Client: The target is large ribosomal subunit protein bL21, or possibly one domain of it: MFAVIKTGGKQYRVAANDTITIASLAGEAGEAVTFGEVLLFADGAGATQVGAPTLSGISVTGEIVRHGRDKKVIAFKKRRRQNSRRKRGHRQDHTVVRITGISA

The starting minibinder is: SERERRMRRIRALVEKALRVVRRQVEEGSPDAEENFLTYMEIFMERAFEAGGRDFLREIFERGLRGIEEIGPPDVERYKRRLEEIYRRLLQ

Predicted structure:
């Protein structure tokens, strides 16, 4: 059993208990997340549903495990001028989510 | 047989997915290309499991014909990317 979800402009093939790294979401570790865009669902018995483009009867849920930053890029680019007042950044670059269930 | 039923289901899923992709292309959806490739990769994987290289090739060729018939502006990119998936599955 698996589903294809779209979140943060990217698609993920997921099953229950999978861990995925996606674009940052708001929320704390331990918080539940529901993924609203489900493109495809395959049950364990061989039946498959294809969305047009999304499926309305399939629910995919997860739990935020942690937030993090993307890997440091080995950059030869100089950053552009920092000309605006800088807020202390606390924006996460990614969120790690564990898929808790797929409900049809 | 169960194998024949599985193959028939895969063919039907491909036809449904191509109808969805056609509508997305006609509507100018920015998602059409990625949806096409995601659906076709899944169906080609299943085709290989169900009917080996011959059925994988059948489904791949149907995908090529399907996207050519739909005719999105970037059709050659769709086809190249589908070919890349096909070659990867044969390895």

Consultant: Every structure and binding effect I describe is a prediction, and none comes from measurement.

Client: For the first trial, explain what I42Y does to predicted binding.

Consultant: It impairs predicted binding severely. I42, on the binder's second helix, rests against the target's F2 and L40, two hydrophobic strand residues. With tyrosine there, no reliable bound arrangement emerges. The likely reason is that a large ring tipped with a hydroxyl does not fit the space isoleucine fills. The starting sequence remains the working design.

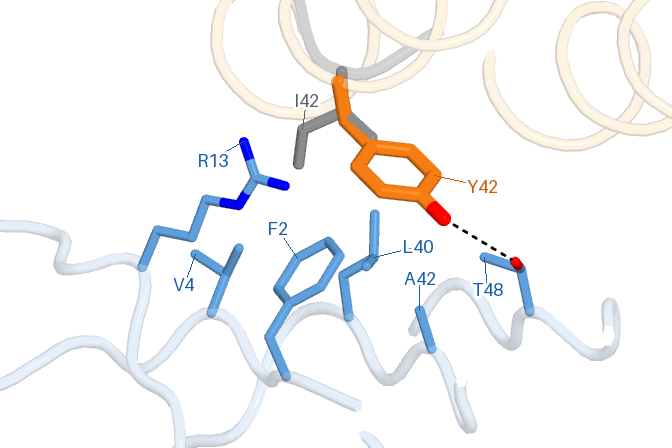
I42Y near the target's F2, V4, R13 and L40, with the old side chain gray, the new one orange and target residues blue. Only one of the repeated predictions is pictured each time, with dashes for its possible hydrogen bonds; only those that persist from model to model count as bonds in the text.

Client: Identify the impact of I42V on computed binding strength.

Consultant: Computed strength is essentially unaffected. Valine, one carbon smaller, still meets the target's F2 and L40. Elsewhere, the binder's F43 picks up target V50, while binder K16, Y39 and R46 lose their contacts with V50, L40 and T48, respectively. Taken with the tyrosine result, this suggests that the site suits a compact, branched hydrophobe. I42 stays.

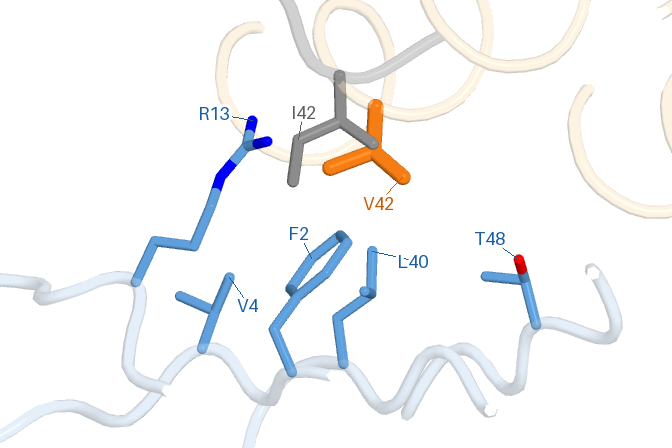
I42V with the target's F2, V4, R13, L40 and T48.

Client: Is predicted binding gained or reduced with K16R?

Consultant: Neither; it is predicted to stay about level. K16, on the first helix, lies against the target's V50, and arginine does the same, while the binder's V20 adds a contact with target P53. Both side chains offer a long hydrocarbon stem ending in a positive charge, which probably makes them interchangeable here. The working design keeps lysine.

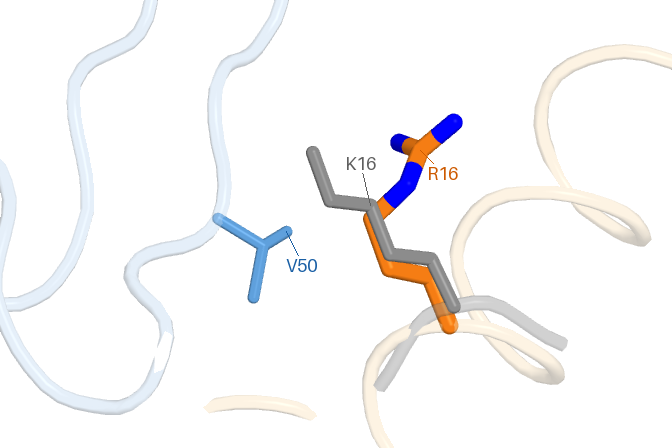
K16R beside the target's V50.

Client: True or false: K16E makes it a weaker binder in the predictions.

Consultant: True, it is predicted to become far weaker. The lysine version leans on the target's V50, but the glutamate version cannot be placed on the target with confidence. Since arginine is tolerated, the shorter stem or the reversed charge may be responsible, though a contact with uncharged valine cannot tell us which. The swap is dropped.

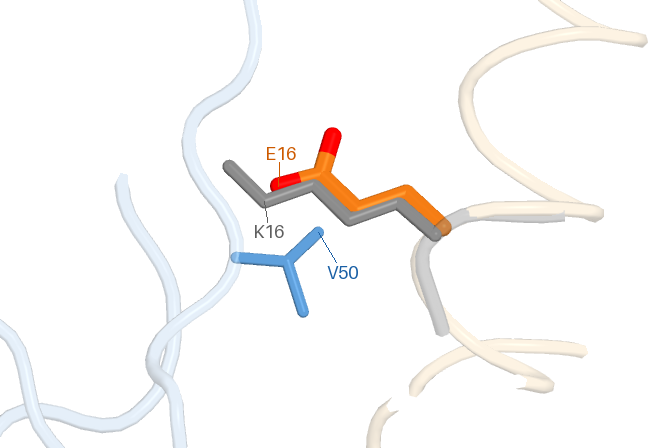
K16E beside the target's V50.

Client: Should I expect Y39E to leave modelled binding intact, or change it?

Consultant: Expect a large change for the worse. The binder's Y39, on the second helix, lays its ring across the target's L40 and V50. Glutamate leaves the complex without a dependable structure, presumably because it removes that broad nonpolar surface and puts a charge against greasy side chains. Y39 remains in the working design.

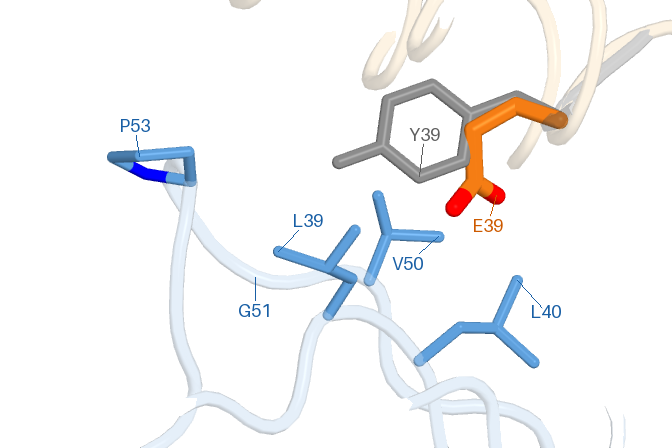
Y39E, laid onto the earlier design's pose, with the target's L39, L40, V50, G51 and P53.

Client: Explain what E45D does to predicted binding.

Consultant: It impairs predicted binding greatly. E45, on the second helix, forms a salt bridge with R13 on a target strand. Aspartate has the same charge but is one methylene shorter, and it yields no trustworthy complex. I infer that the acid needs glutamate's reach to pair well with that arginine. E45 is retained.

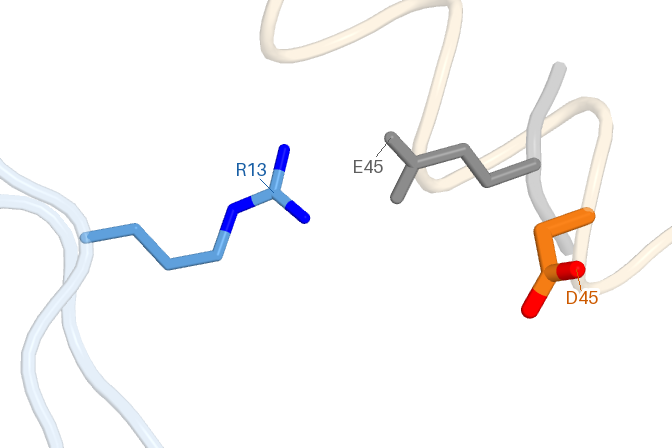
E45D with the target's R13.

Client: Identify the impact of T38E on computed binding strength.

Consultant: Computed strength decreases sharply. T38, also on the second helix, sits against the target's V4 and hydrogen-bonds to its Q11. With glutamate, the binder's position becomes uncertain. Threonine supplies a methyl group and a hydroxyl in little space, and a longer, charged side chain is probably hard to accommodate beside V4. The swap is not kept.

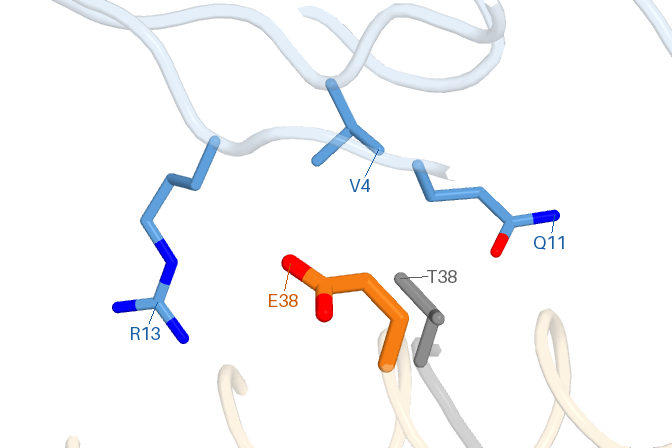
T38E with the target's V4, Q11 and R13.

Client: Is predicted binding gained or reduced with E45Q?

Consultant: Reduced, and the predicted loss is large. Glutamine matches glutamate's length, but being neutral it cannot make the salt bridge to target R13, and no convincing complex results. Aspartate keeps the charge and glutamine keeps the reach, yet neither substitutes, so this position appears to need both. The working design is still the starting sequence.

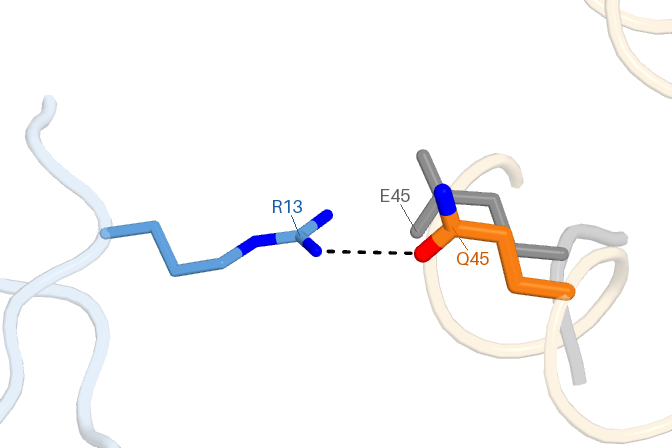
E45Q with the target's R13.

Client: True or false: R46M makes it a weaker binder in the predictions.

Consultant: False, it is predicted to become stronger. R46, on the second helix, hydrogen-bonds to the target's T48, whereas methionine only grazes that residue. The binder's V20 also gains a contact with target P53, but that appears with K16R too, without benefit. The contacts therefore explain little. Perhaps a neutral side chain is easier to settle near the target's hydrophobic patch than a charged one. R46M enters the working design.

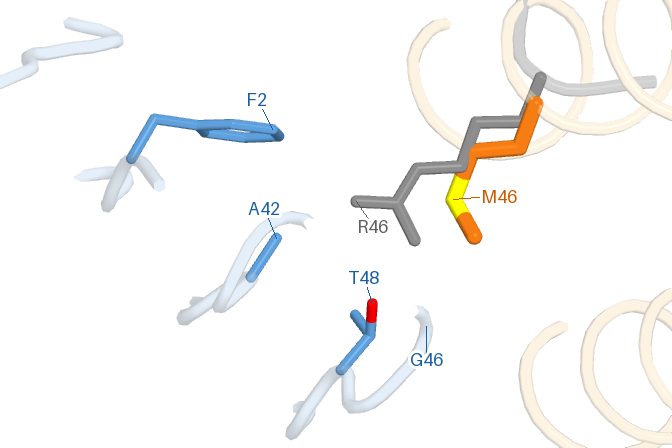
R46M with the target's F2, A42, G46 and T48.

Client: Should I expect L13W to leave modelled binding intact, or change it?

Consultant: Expect a change for the worse. L13, on the first helix, touches the target's T48, and tryptophan spreads over G46 and A47 as well. The binder's R9 gains a hydrogen bond to the backbone of target G46, and binder M46 reaches target F2, but binder F43 loses target L40. The bulky ring may buy peripheral contacts at the cost of central packing. L13 stays.

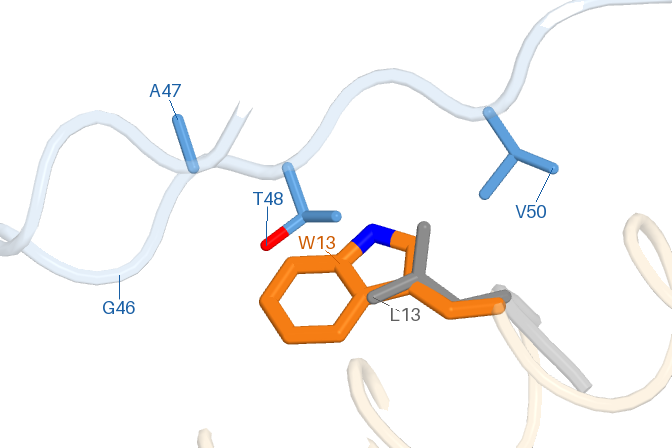
L13W with the target's G46, A47, T48 and V50.

Client: Explain what Y39F does to predicted binding.

Consultant: It enhances predicted binding. Phenylalanine keeps tyrosine's contacts with the target's L40 and V50 and adds the target's L39. The only chemical difference is the missing hydroxyl, so the ring probably nestles better among these hydrophobic residues without a polar tip. That reading also fits the poor result with glutamate. Y39F joins R46M in the working design.

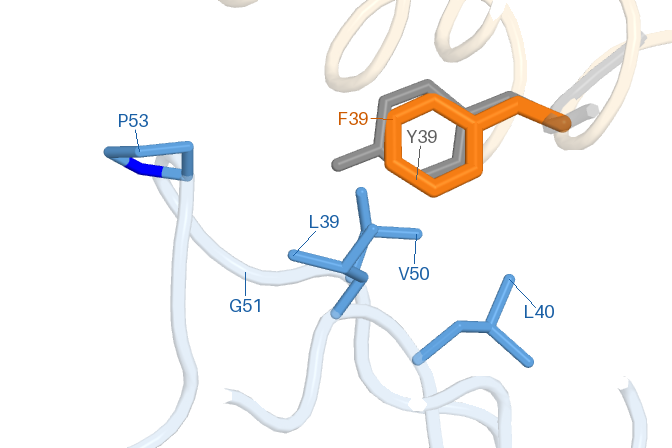
Y39F with the target's L39, L40, V50, G51 and P53.

Client: Identify the impact of F43W on computed binding strength.

Consultant: Computed strength falls steeply. In the working design, F43 lies one helical turn from F39 and presses on the target's L40 and V50. With tryptophan, there is no credible bound structure. The larger double ring probably crowds a patch that is already well filled, so the working design keeps F43.

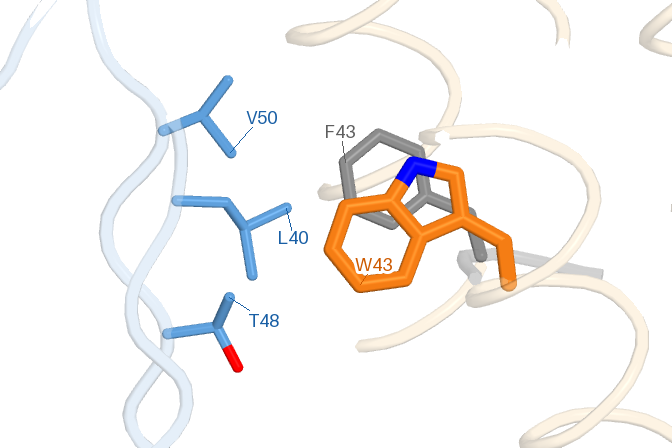
F43W with the target's L40, T48 and V50.

Client: Is predicted binding gained or reduced with D31S?

Consultant: Reduced, by a wide predicted margin. D31, near the start of the second helix, makes a salt bridge with the target's K6. Serine still hydrogen-bonds to that lysine, so the contact survives while the charge pairing goes. A neutral hydrogen bond seems a poor replacement for it. D31 is retained.

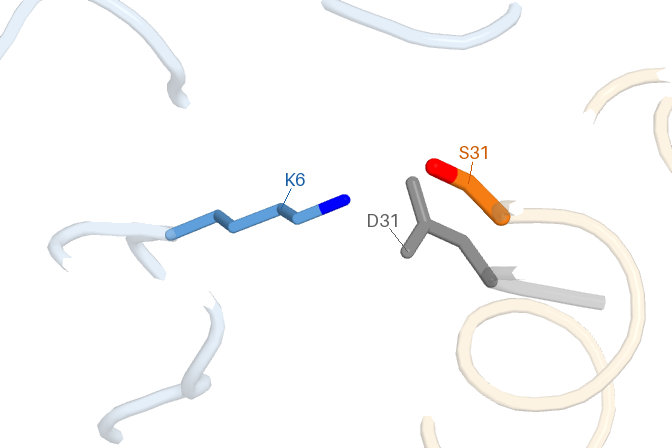
D31S with the target's K6.

Client: True or false: N35T makes it a weaker binder in the predictions.

Consultant: False, the predicted binding becomes stronger. Threonine, on the second helix, preserves asparagine's hydrogen bond to the target's Q11. Around it, binder D31 now also rests against target K6, and binder E34 meets target K10 and hydrogen-bonds to the backbone of Q11, although binder T38 gives up its bond to Q11. The shorter polar side chain may let this end of the helix sit more snugly. The working design now carries N35T, Y39F and R46M.

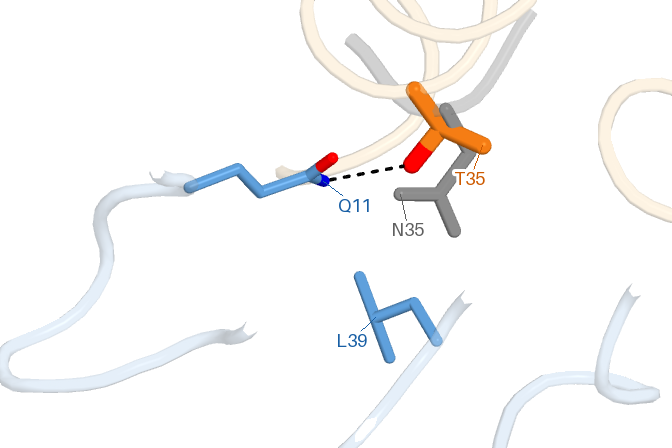
N35T with the target's Q11 and L39.

Client: Should I expect M46R to leave modelled binding intact, or change it?

Consultant: Expect it to change for the worse. Restoring arginine replaces methionine's faint contact with the target's T48 by the original hydrogen bond, yet the design fares less well. The preference for methionine thus holds with F39 and T35 present. The contacts still do not explain it, though the bond may not repay the cost of drawing arginine partly out of water. M46 stays.

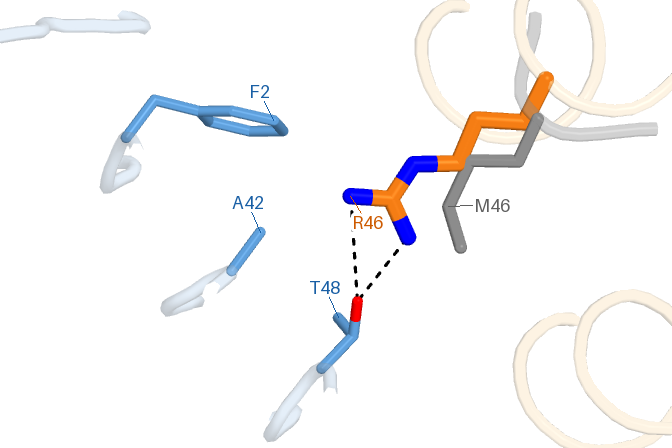
M46R with the target's F2, A42 and T48.

Client: Explain what T35V does to predicted binding.

Consultant: It impairs predicted binding badly. Valine has nearly threonine's shape, with a methyl in place of the hydroxyl, so it touches the target's Q11 but cannot hydrogen-bond to it. Binder E34 also loses its contacts with target K10 and the Q11 backbone, and binder D31 loses its close packing with target K6. Both asparagine and threonine can bond to Q11, which suggests that a polar group matters here as well as shape. T35 stays.

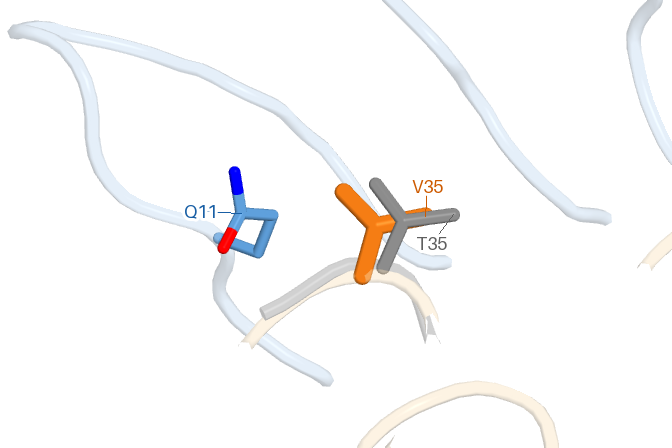
T35V with the target's Q11.

Client: Identify the impact of K16R on computed binding strength in the present working design.

Consultant: Computed strength is again about the same. In this design, K16 both lies against the target's V50 and hydrogen-bonds to its backbone. Arginine keeps the packing without that bond, and binder V20 loses touch with target A52. Those details apparently matter little so long as a long, basic side chain covers V50. Lysine is kept.

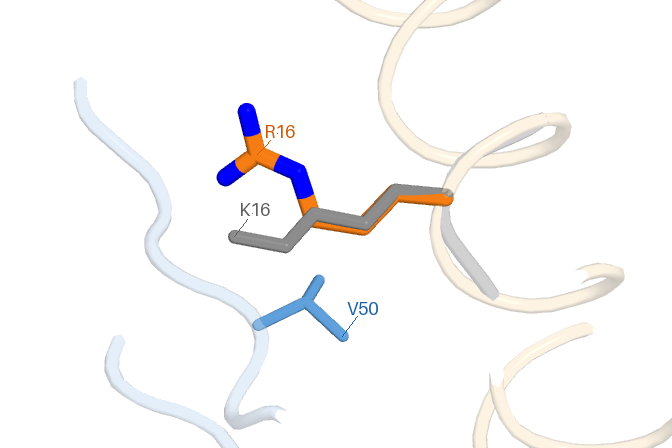
K16R beside the target's V50.

Client: Is predicted binding gained or reduced with E34Q?

Consultant: Neither; the prediction barely shifts. E34, on the second helix, lies along the target's K10 and Q11 and hydrogen-bonds to the Q11 backbone, and glutamine does all of this too. Despite the neighboring lysine, the position seems to rely on shape and hydrogen bonding more than charge, unlike position 45. E34 stays.

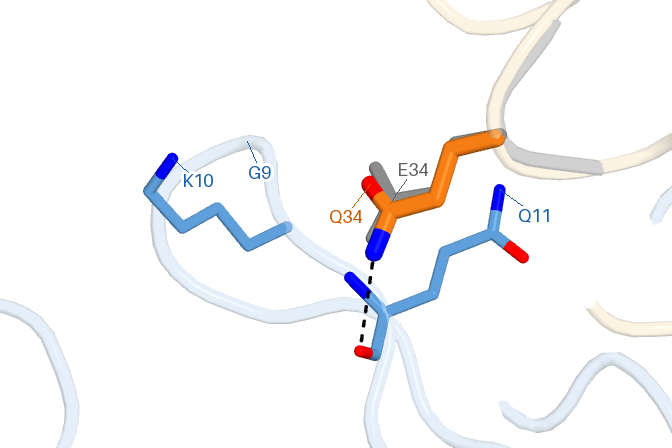
E34Q with the target's G9, K10 and Q11.

Client: Which design comes out best overall?

Consultant: The one carrying N35T, Y39F and R46M. It is predicted to bind far better than the starting design, with a confidently modelled interface: SERERRMRRIRALVEKALRVVRRQVEEGSPDAEETFLTFMEIFMEMAFEAGGRDFLREIFERGLRGIEEIGPPDVERYKRRLEEIYRRLLQ

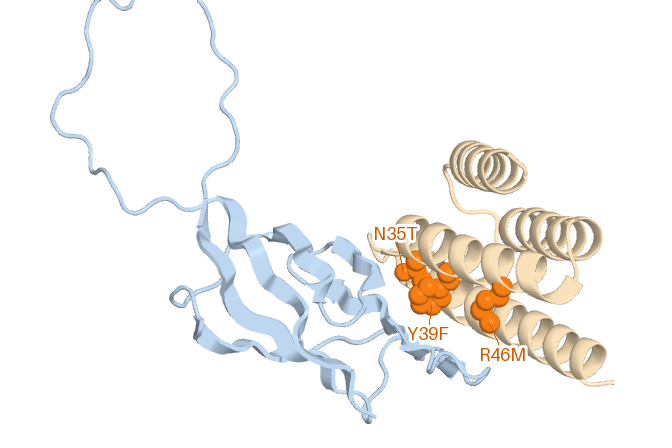
The whole final complex, with the target pale blue, the binder pale orange and the side chains that differ from the start as orange spheres.

Client: What does this target want from a binder?

Consultant: The predictions favor a helix that covers the target's hydrophobic F2, V4, L39, L40 and V50 with closely fitting side chains. On the binder, that means phenylalanine at 39 and 43, isoleucine or valine at 42, and a compact threonine at 38. Methionine is preferred to arginine at 46.

Beside that patch, they favor specific polar partners: aspartate at 31 for the target's K6, glutamate at 45 for its R13, and threonine at 35 for its Q11. Position 34 accepts glutamate or glutamine. On the first helix, leucine at 13 meets target T48, and lysine or arginine at 16 covers target V50. The binder's V20 and E41 also contact the target in the final model, but no swap tests them.

The predictions argue against bulkier rings at 13, 42 or 43, glutamate at 16, 38 or 39, a neutral residue at 31 or 45, a shorter acid at 45, and losing the hydrogen-bonding group at 35. Fit and matched chemistry appear to count for more here than simply adding contacts.